The target is a Rieske-like [2Fe-2S] domain-containing protein from Ferrimonas balearica, possibly just one domain of it.

Target sequence: MPWIPLPPADLPSLPNHLQLSQTFPDLLLYQDPYSHRLYAMHNRNPLNLAEALMDGVVVHLGEHPVLAIADAHFALATGDCLELPAMALPVVPTRRWQQQMEIYLPSH

Starting nanobody binder, numbered sequentially along the chain: QVQLQESGGGLVQAGGSLRLSCAASGNIDDDTYMGWYRQAPGKEREFVAGILSGSTAYADSVKGRFTISRDNAKNTVYLQMNSLKPEDTAVYYCAAYEFDDFSFYWGQGTQVTVSS

Here is the predicted structure of the unmutated complex.
């Protein structure tokens, strides 16, 4: 099964920015400081902008984290781009399993 | 679920102004994303302007000419369009994004025609 444990030392700590995983190449991570939910995505900007996804700021709209970068907004739960509905962040599923955080990497 | 109704479209000469309105049937607030999109004949629907929690964004082609605004008391979003050009001719759609179900909701559209 392509569910892979994320090492606890690789859990991100920044409250409002994405962090690059030290364990998995091209994986960006965000742990919501309020819900403790882990969000993951591949480090590829779908808008082909000059700015990297790590330059974006995570803001909360109610309970929902949103990545704001340049003039674009992405819902972290689905990767949906609000300005360009056909575009999305390449989100990676996460889960808590047997008291560990896991990520879904079928090519690993 | 949100239902949206656009109004204020019409025929205007180049250099003129129009104000579009989008009335919502459900409650909208600062946490509801609202946007304007447009589609010219034979082209893809494109982003025009969006508003979320007081932050606004605009397509480059309309910056400085168009202004999006929200009146939560009237449950309505506006698009003020100034210095209109023939290239602005399109059907204009209002949209809302609901974070509770991660879905876009669209209006039926209103035609804007800018004559030279």
């Amino acid at each position: 099964m392509p569910w892979i444990p994320l090492p606890p030392a690789d859990l991100p700590s920044l409250p409002n920015h994405l962090q690059l995983s030290q364990t998995f190449p091209d994986l960006l991570l965000y742990q919501d400081p309020y819900s403790h939910r882990l969000y993951a995505m591949h480090n590829r900007n779908p808008l082909n902008l000059a700015e990297a996804l790590m330059d974006g700021v995570v803001v909360h709209l109610g309970e929902h984290p949103v990545l704001a970068i340049a003039d674009a907004h992405f819902a972290l739960a689905t990767g949906d781009c609000l300005e360009l509905p056909a575009m999305a962040l390449p989100v990676v599923p996460t889960r808590r399993w047997q008291q560990q955080m896991e990520i879904y990497l079928p090519s690993h | 679920q949100v239902q949206l109704q656009e109004s204020g479209g019409g025929l205007v000469q180049a250099g003129g102004s129009l104000r579009l309105s989008c009335a919502a049937s459900g409650n909208i607030d600062d946490d509801t994303y609202m946007g304007w999109y447009r589609q010219a004949p034979g082209k893809e629907r494109e982003f025009v302007a969006g508003i979320l929690s007081g932050s606004t964004a605009y397509a480059d082609s309309v910056k400085g000419r168009f202004t999006i605004s929200r009146d939560n008391a009237k449950n309505t979003v506006y698009l003020q369009m100034n210095s209109l050009k023939p290239e602005d001719t399109a059907v204009y759609y209002c949209a809302a994004y609901e974070f509770d179900d991660f879905s876009f909701y669209w209006g039926q559209g209103t035609q804007v025609t800018v004559s030279s």

All structures and mutation effects here are computed predictions, not measurements.

## Positions 58 and 99

How does putting arginine in place of the binder's Tyr58 and leucine in place of Phe99 alter recognition of the target?

Predicted recognition worsens sharply. In the parent, Tyr58 in CDR2 only grazes the target's Asp71, while Phe99 in CDR3 rests against Leu61, His64, Val66 and Ala75. The variant cannot be placed reliably, but losing that ring is the likelier cause.

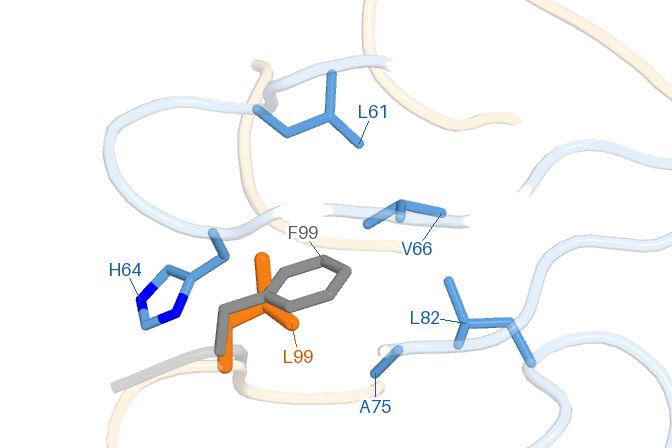
Leucine in place of Phe99 near the target's Leu61, His64, Val66 and Ala75, with the old side chain gray, the new orange and target residues blue. Each close-up shows one of several predicted models, with close polar atoms joined by dashes; the discussion ignores those that don't recur across predictions.

## Positions 58 and 102

What would you expect from leucine in place of Tyr58 and tryptophan in place of Phe102?

Expect weaker binding. The parent's Phe102, in CDR3, lies against the target's Ala77 and Thr78. A larger ring may fit poorly there, though with two mutations and no dependable pose the cause stays open.

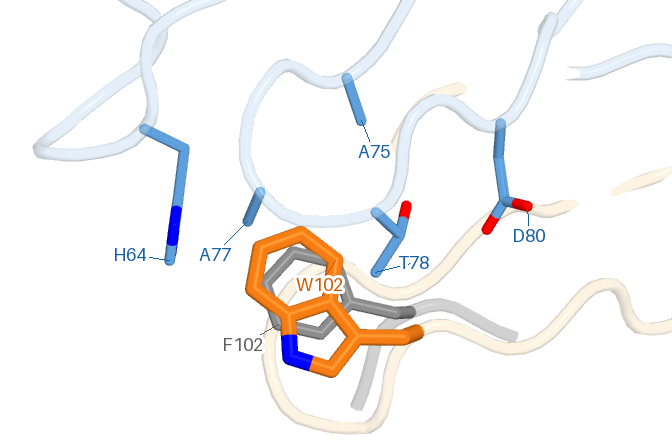
Tryptophan in place of Phe102, with the target's Ala77, Thr78 and Asp80.

## Position 57

Does proline in place of Ala57 make binding tighter, looser or the same?

Tighter, by prediction, and this variant becomes the parent. This CDR2 position trades contact with the target's Asp71 for packing against His73. A histidine ring plausibly makes a better partner for a nonpolar side chain than a charged carboxylate does.

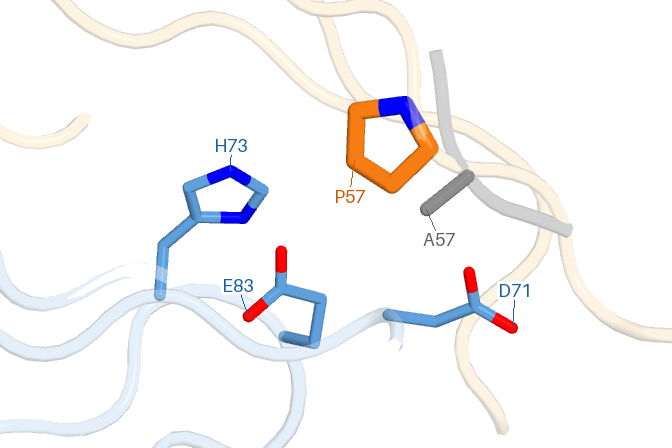
Proline in place of Ala57, with the target's Asp71, His73 and Glu83.

## Positions 99 and 104

How is recognition affected by tryptophan in place of both Phe99 and Phe104?

It is predicted to worsen. In CDR3, Trp104 keeps phenylalanine's contacts with the target's Leu82 and Pro85, but Trp99 loses Val66. The binder's Asp31, in CDR1, also lets go of Leu61 and the Gly62 backbone, so the extra bulk may displace a neighbouring loop.

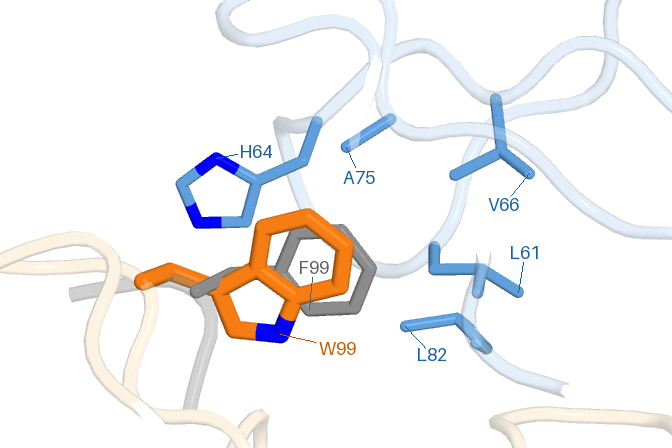
Tryptophan in place of Phe99, with the target's Leu61, His64, Val66 and Ala75.

## Positions 55, 102 and 104

What should follow from isoleucine in place of Ser55, arginine in place of Phe102 and tryptophan in place of Phe104?

Probably weaker binding. Ser55, in CDR2, hydrogen-bonds to the target's His73; isoleucine cannot, and only brushes Leu61. Arg102 retains Thr78 but not Ala77, while Trp104 keeps the old contacts. Packing also slips elsewhere, so no single mutation can be blamed.

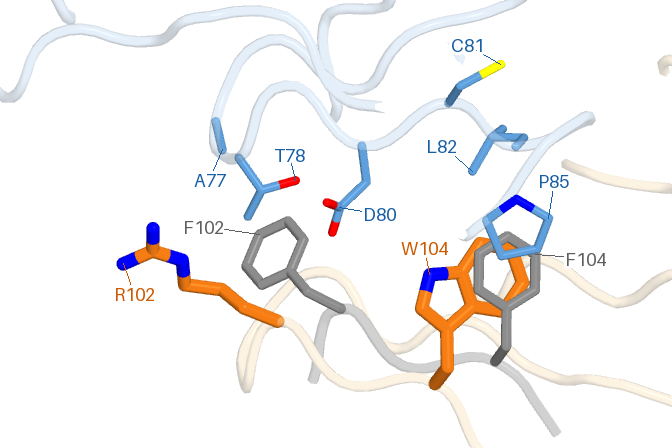
Arginine and tryptophan in place of Phe102 and Phe104, with the target's Thr78, Asp80, Leu82 and Pro85.

## Positions 52, 57 and 98

What is the verdict on valine in place of Leu52, leucine in place of Pro57 and arginine in place of Glu98?

Tighter in the model, and all three carry forward. In CDR2, Val52 keeps the target's Leu61 but gives up His73, while Leu57 reaches both. The binder's Asp31 moves from Leu61 and Gly62 to a hydrogen bond with His64. Position 98, in CDR3, has no consistent contact before or after. Leucine's reach may help, but its share is not isolated.

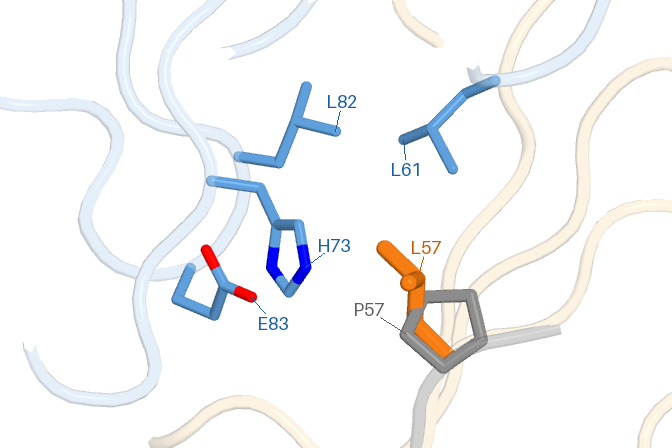
Leucine in place of Pro57 near the target's Leu61 and His73, with the old binder laid onto the new pose.

## Positions 57 and 104

What happens to recognition with valine in place of Leu57 and tryptophan in place of Phe104?

Computed recognition worsens. The shorter valine loses the target's Leu61 and only skims His73 and Glu83, and the binder's Asp31 loses its hydrogen bond to His64. Trp104 preserves the earlier contacts, which makes valine the likelier culprit.

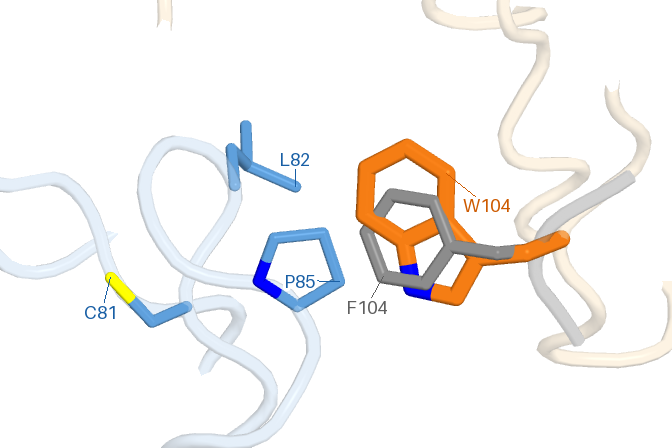
Tryptophan in place of Phe104, with the target's Cys81, Leu82 and Pro85.

## Positions 52, 99 and 102

What would you expect from tyrosine in place of Val52, asparagine in place of Phe99 and glutamine in place of Phe102?

Expect much weaker binding, with no trustworthy pose. Polar amides replace the rings that cover the target's His64, Ala75 and Thr78, while a bulky tyrosine replaces the valine beside Leu61. Lost packing and crowding are both possible causes.

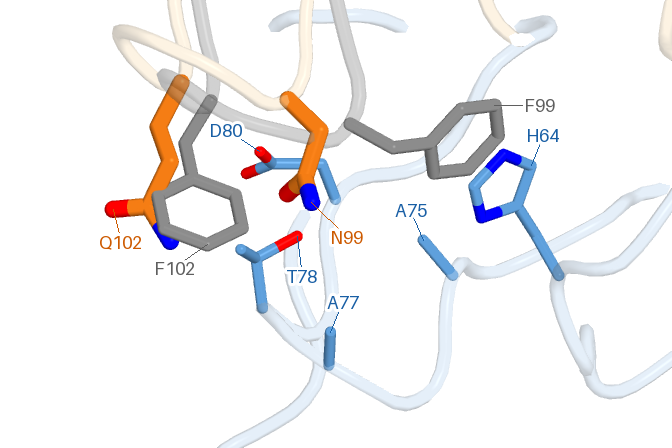
Asparagine and glutamine in place of Phe99 and Phe102, laid onto the parent's pose near the target's His64, Ala75 and Thr78.

## Positions 57 and 104 again

Is binding tighter or looser with asparagine in place of Leu57 and tryptophan in place of Phe104?

Looser, as modelled. Asn57 keeps the target's His73 and hydrogen-bonds to Glu83, but loses Leu61, and the binder's Asp31 leaves His64. With Trp104 holding the old contacts, the new polar bond apparently fails to repay these losses.

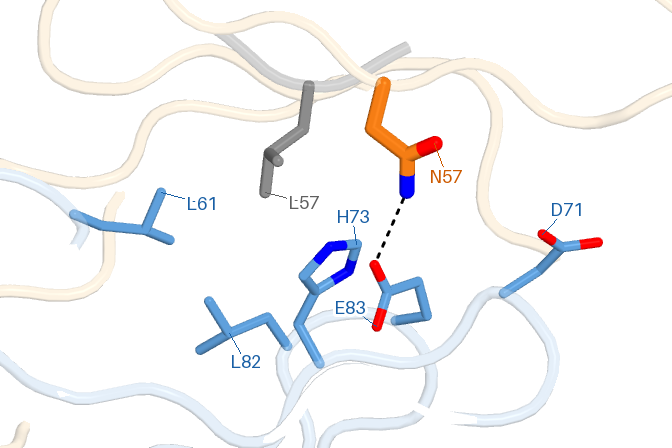
Asparagine in place of Leu57, with the target's Leu61, His73 and Glu83.

## Positions 33, 97 and 99

How does recognition respond to leucine in place of both Tyr33 and Tyr97, with methionine in place of Phe99?

It worsens greatly in the prediction. Both tyrosines, in CDR1 and CDR3 respectively, press against the target's Leu82, which the leucines hardly reach. Tyr97's hydrogen bonds to Thr78 and Asp80 vanish with its hydroxyl, and Met99 loses Ala75. The binder's Phe102 shifts and Phe104 loses its contacts, suggesting that these rings together position CDR3.

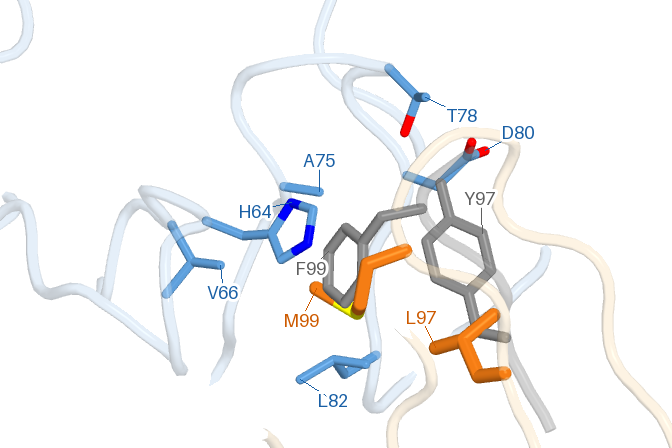
Leucine and methionine in place of Tyr97 and Phe99, with the target's His64, Ala75, Asp80 and Leu82.

## Another pairing at 57 and 104

What is likely with asparagine in place of Leu57 and alanine in place of Phe104?

Expect far weaker binding; no convincing pose emerges. Asn57 costs less when paired with Trp104, so position 104 seems to need more than a methyl group to engage the target around Leu82 and Pro85.

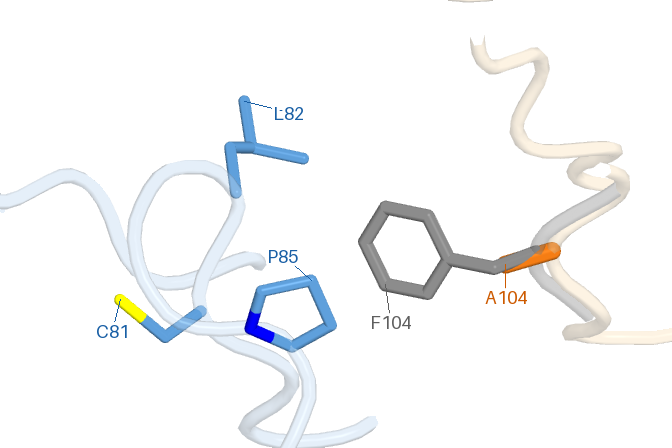
Alanine in place of Phe104, laid onto the parent's pose near the target's Leu82 and Pro85.

## Positions 102 and 104

What is the verdict on arginine in place of Phe102 and tryptophan in place of Phe104?

Predicted binding is tighter, giving a new parent. Arg102 keeps contact with the target's Thr78, hydrogen-bonds to its backbone and forms a salt bridge with Asp80. Trp104 still covers Leu82 and Pro85. Charge pairing may explain the gain: the same mutations make no such bridge when they fare worse alongside Ile55 on an earlier parent.

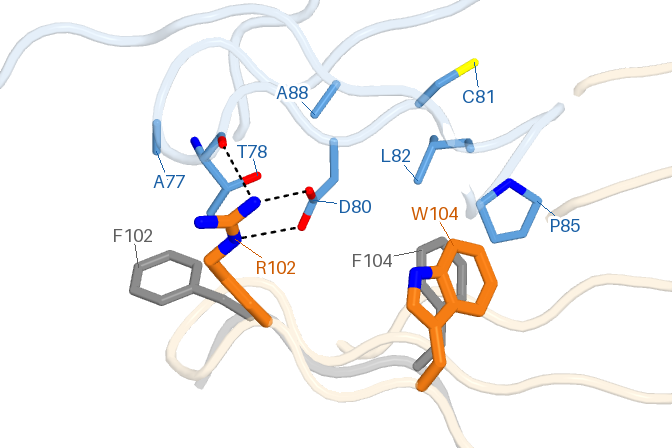
Arginine and tryptophan in place of Phe102 and Phe104, with the target's Thr78, Asp80, Leu82 and Pro85.

## Position 99

How does histidine in place of Phe99 alter recognition?

Modelled recognition falls steeply. His99 still meets the target's His64 but loses Ala75, and the binder's Tyr97 slips off Leu82. This lone mutation suggests that a smaller, polar ring cannot supply phenylalanine's hydrophobic packing.

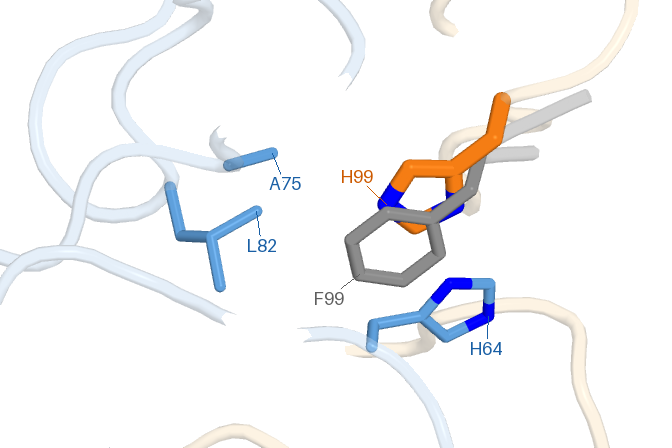
Histidine in place of Phe99, with the target's His64, Ala75 and Leu82.

## Positions 33, 55 and 57

What would you expect from asparagine in place of Tyr33, threonine in place of Ser55 and methionine in place of Leu57?

Weaker binding is expected. Asn33 still touches the target's Leu82 and Thr55 still touches Leu61, while Met57 keeps His73 but loses Leu61. The binder's Phe99 gains Leu82, so these modest changes explain the drop only partly.

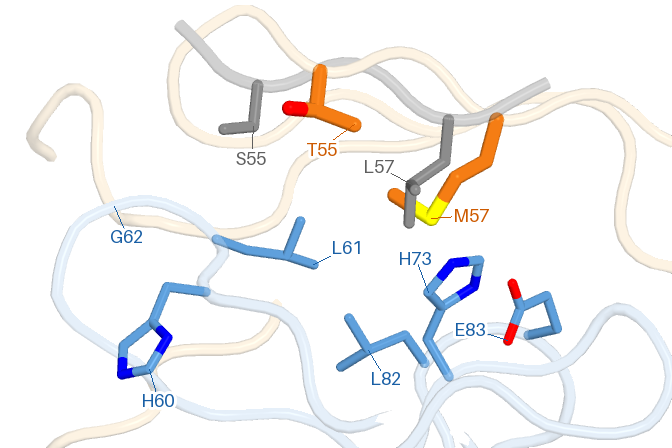
Threonine and methionine in place of Ser55 and Leu57, with the target's Leu61, Gly62 and His73.

## Positions 55 and 104

Does aspartate in place of Ser55, with arginine in place of Trp104, tighten or loosen binding?

It tightens predicted binding, and both carry forward. Asp55 keeps the target's Leu61 and adds a hydrogen bond to the Gly62 backbone. Arg104 gives up Leu82 but keeps Pro85 and hydrogen-bonds to the Cys81 backbone. Elsewhere in the binder, Tyr33 picks up Leu61 as Leu57 leaves it, and framework Tyr37 switches its hydrogen bond from the Leu82 backbone to Glu83. The new bonds may together outweigh the lost packing and the approach of the binder's Glu46 to the like-charged Asp71.

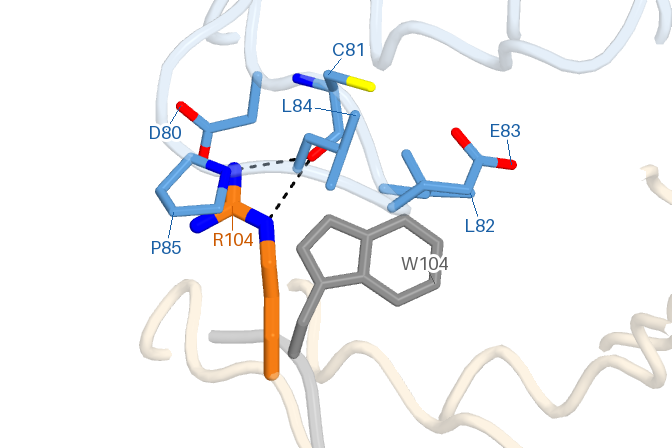
Arginine in place of Trp104 near the target's Cys81, Leu82 and Pro85, with the old binder laid onto the new pose.

## Positions 33 and 55

How does recognition change with tryptophan in place of Tyr33 and phenylalanine in place of Asp55?

The prediction worsens. Trp33 keeps the target's Leu82 but loses Leu61. Phe55 lies against Leu61 and Gly62, yet its ring cannot make aspartate's hydrogen bond. Either loss may matter, and the framework contacts also rearrange.

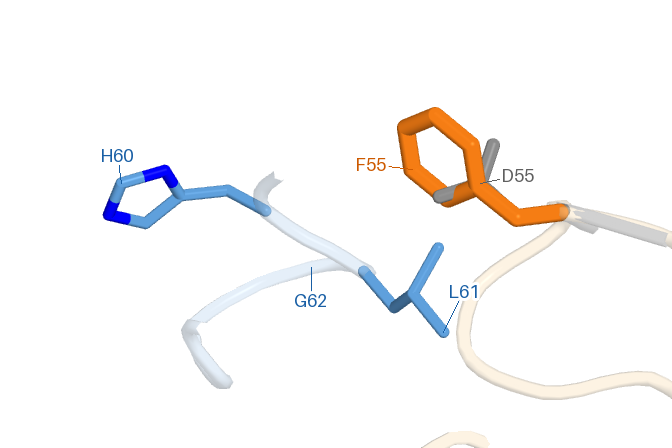
Phenylalanine in place of Asp55 near the target's Leu61 and Gly62, with the old binder laid onto the new pose.

## What does this target want from a binder?

The best design carries Val52, Asp55, Leu57, Arg98, Arg102 and Arg104. It is predicted to bind far better than the start, with a confidently modelled interface.

Final sequence: QVQLQESGGGLVQAGGSLRLSCAASGNIDDDTYMGWYRQAPGKEREFVAGIVSGDTLYADSVKGRFTISRDNAKNTVYLQMNSLKPEDTAVYYCAAYRFDDRSRYWGQGTQVTVSS

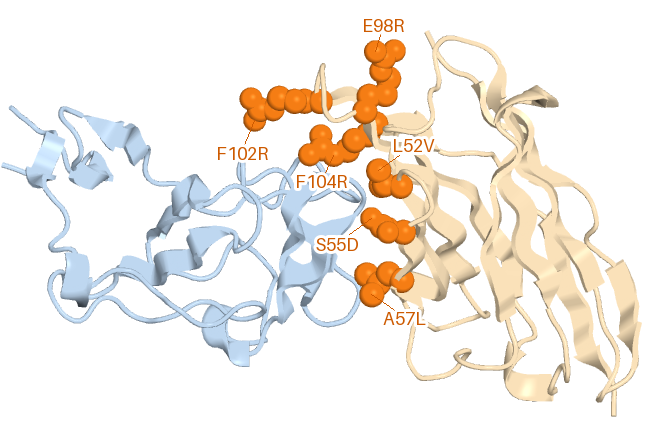
The final complex, with the target pale blue, the binder pale orange and side chains that differ from the start as orange spheres.

The predictions favor an aromatic core: Phe99 against the target's His64 and Ala75, Tyr97 against Asp80 and Leu82, and Tyr33 across Leu61 and Leu82. In CDR2 they favor aliphatic side chains, with Val52 on the target's Leu61 and Leu57 ending up on Val59.

Around that core they favor polar groups with specific partners: Arg102 for the target's Asp80, Arg104 for the Cys81 backbone, Asp55 for the Gly62 backbone and Asp31 for His64. The binder's framework also contributes, with Tyr37 and Trp106 on Glu83 and Phe47 on Asp71 and His73.

They disfavor replacing Phe99, especially with histidine. On the weaker evidence of combined mutations, they also disfavor losing the tyrosines at 33 and 97, putting valine, asparagine or methionine in place of Leu57, and shrinking position 104 to alanine.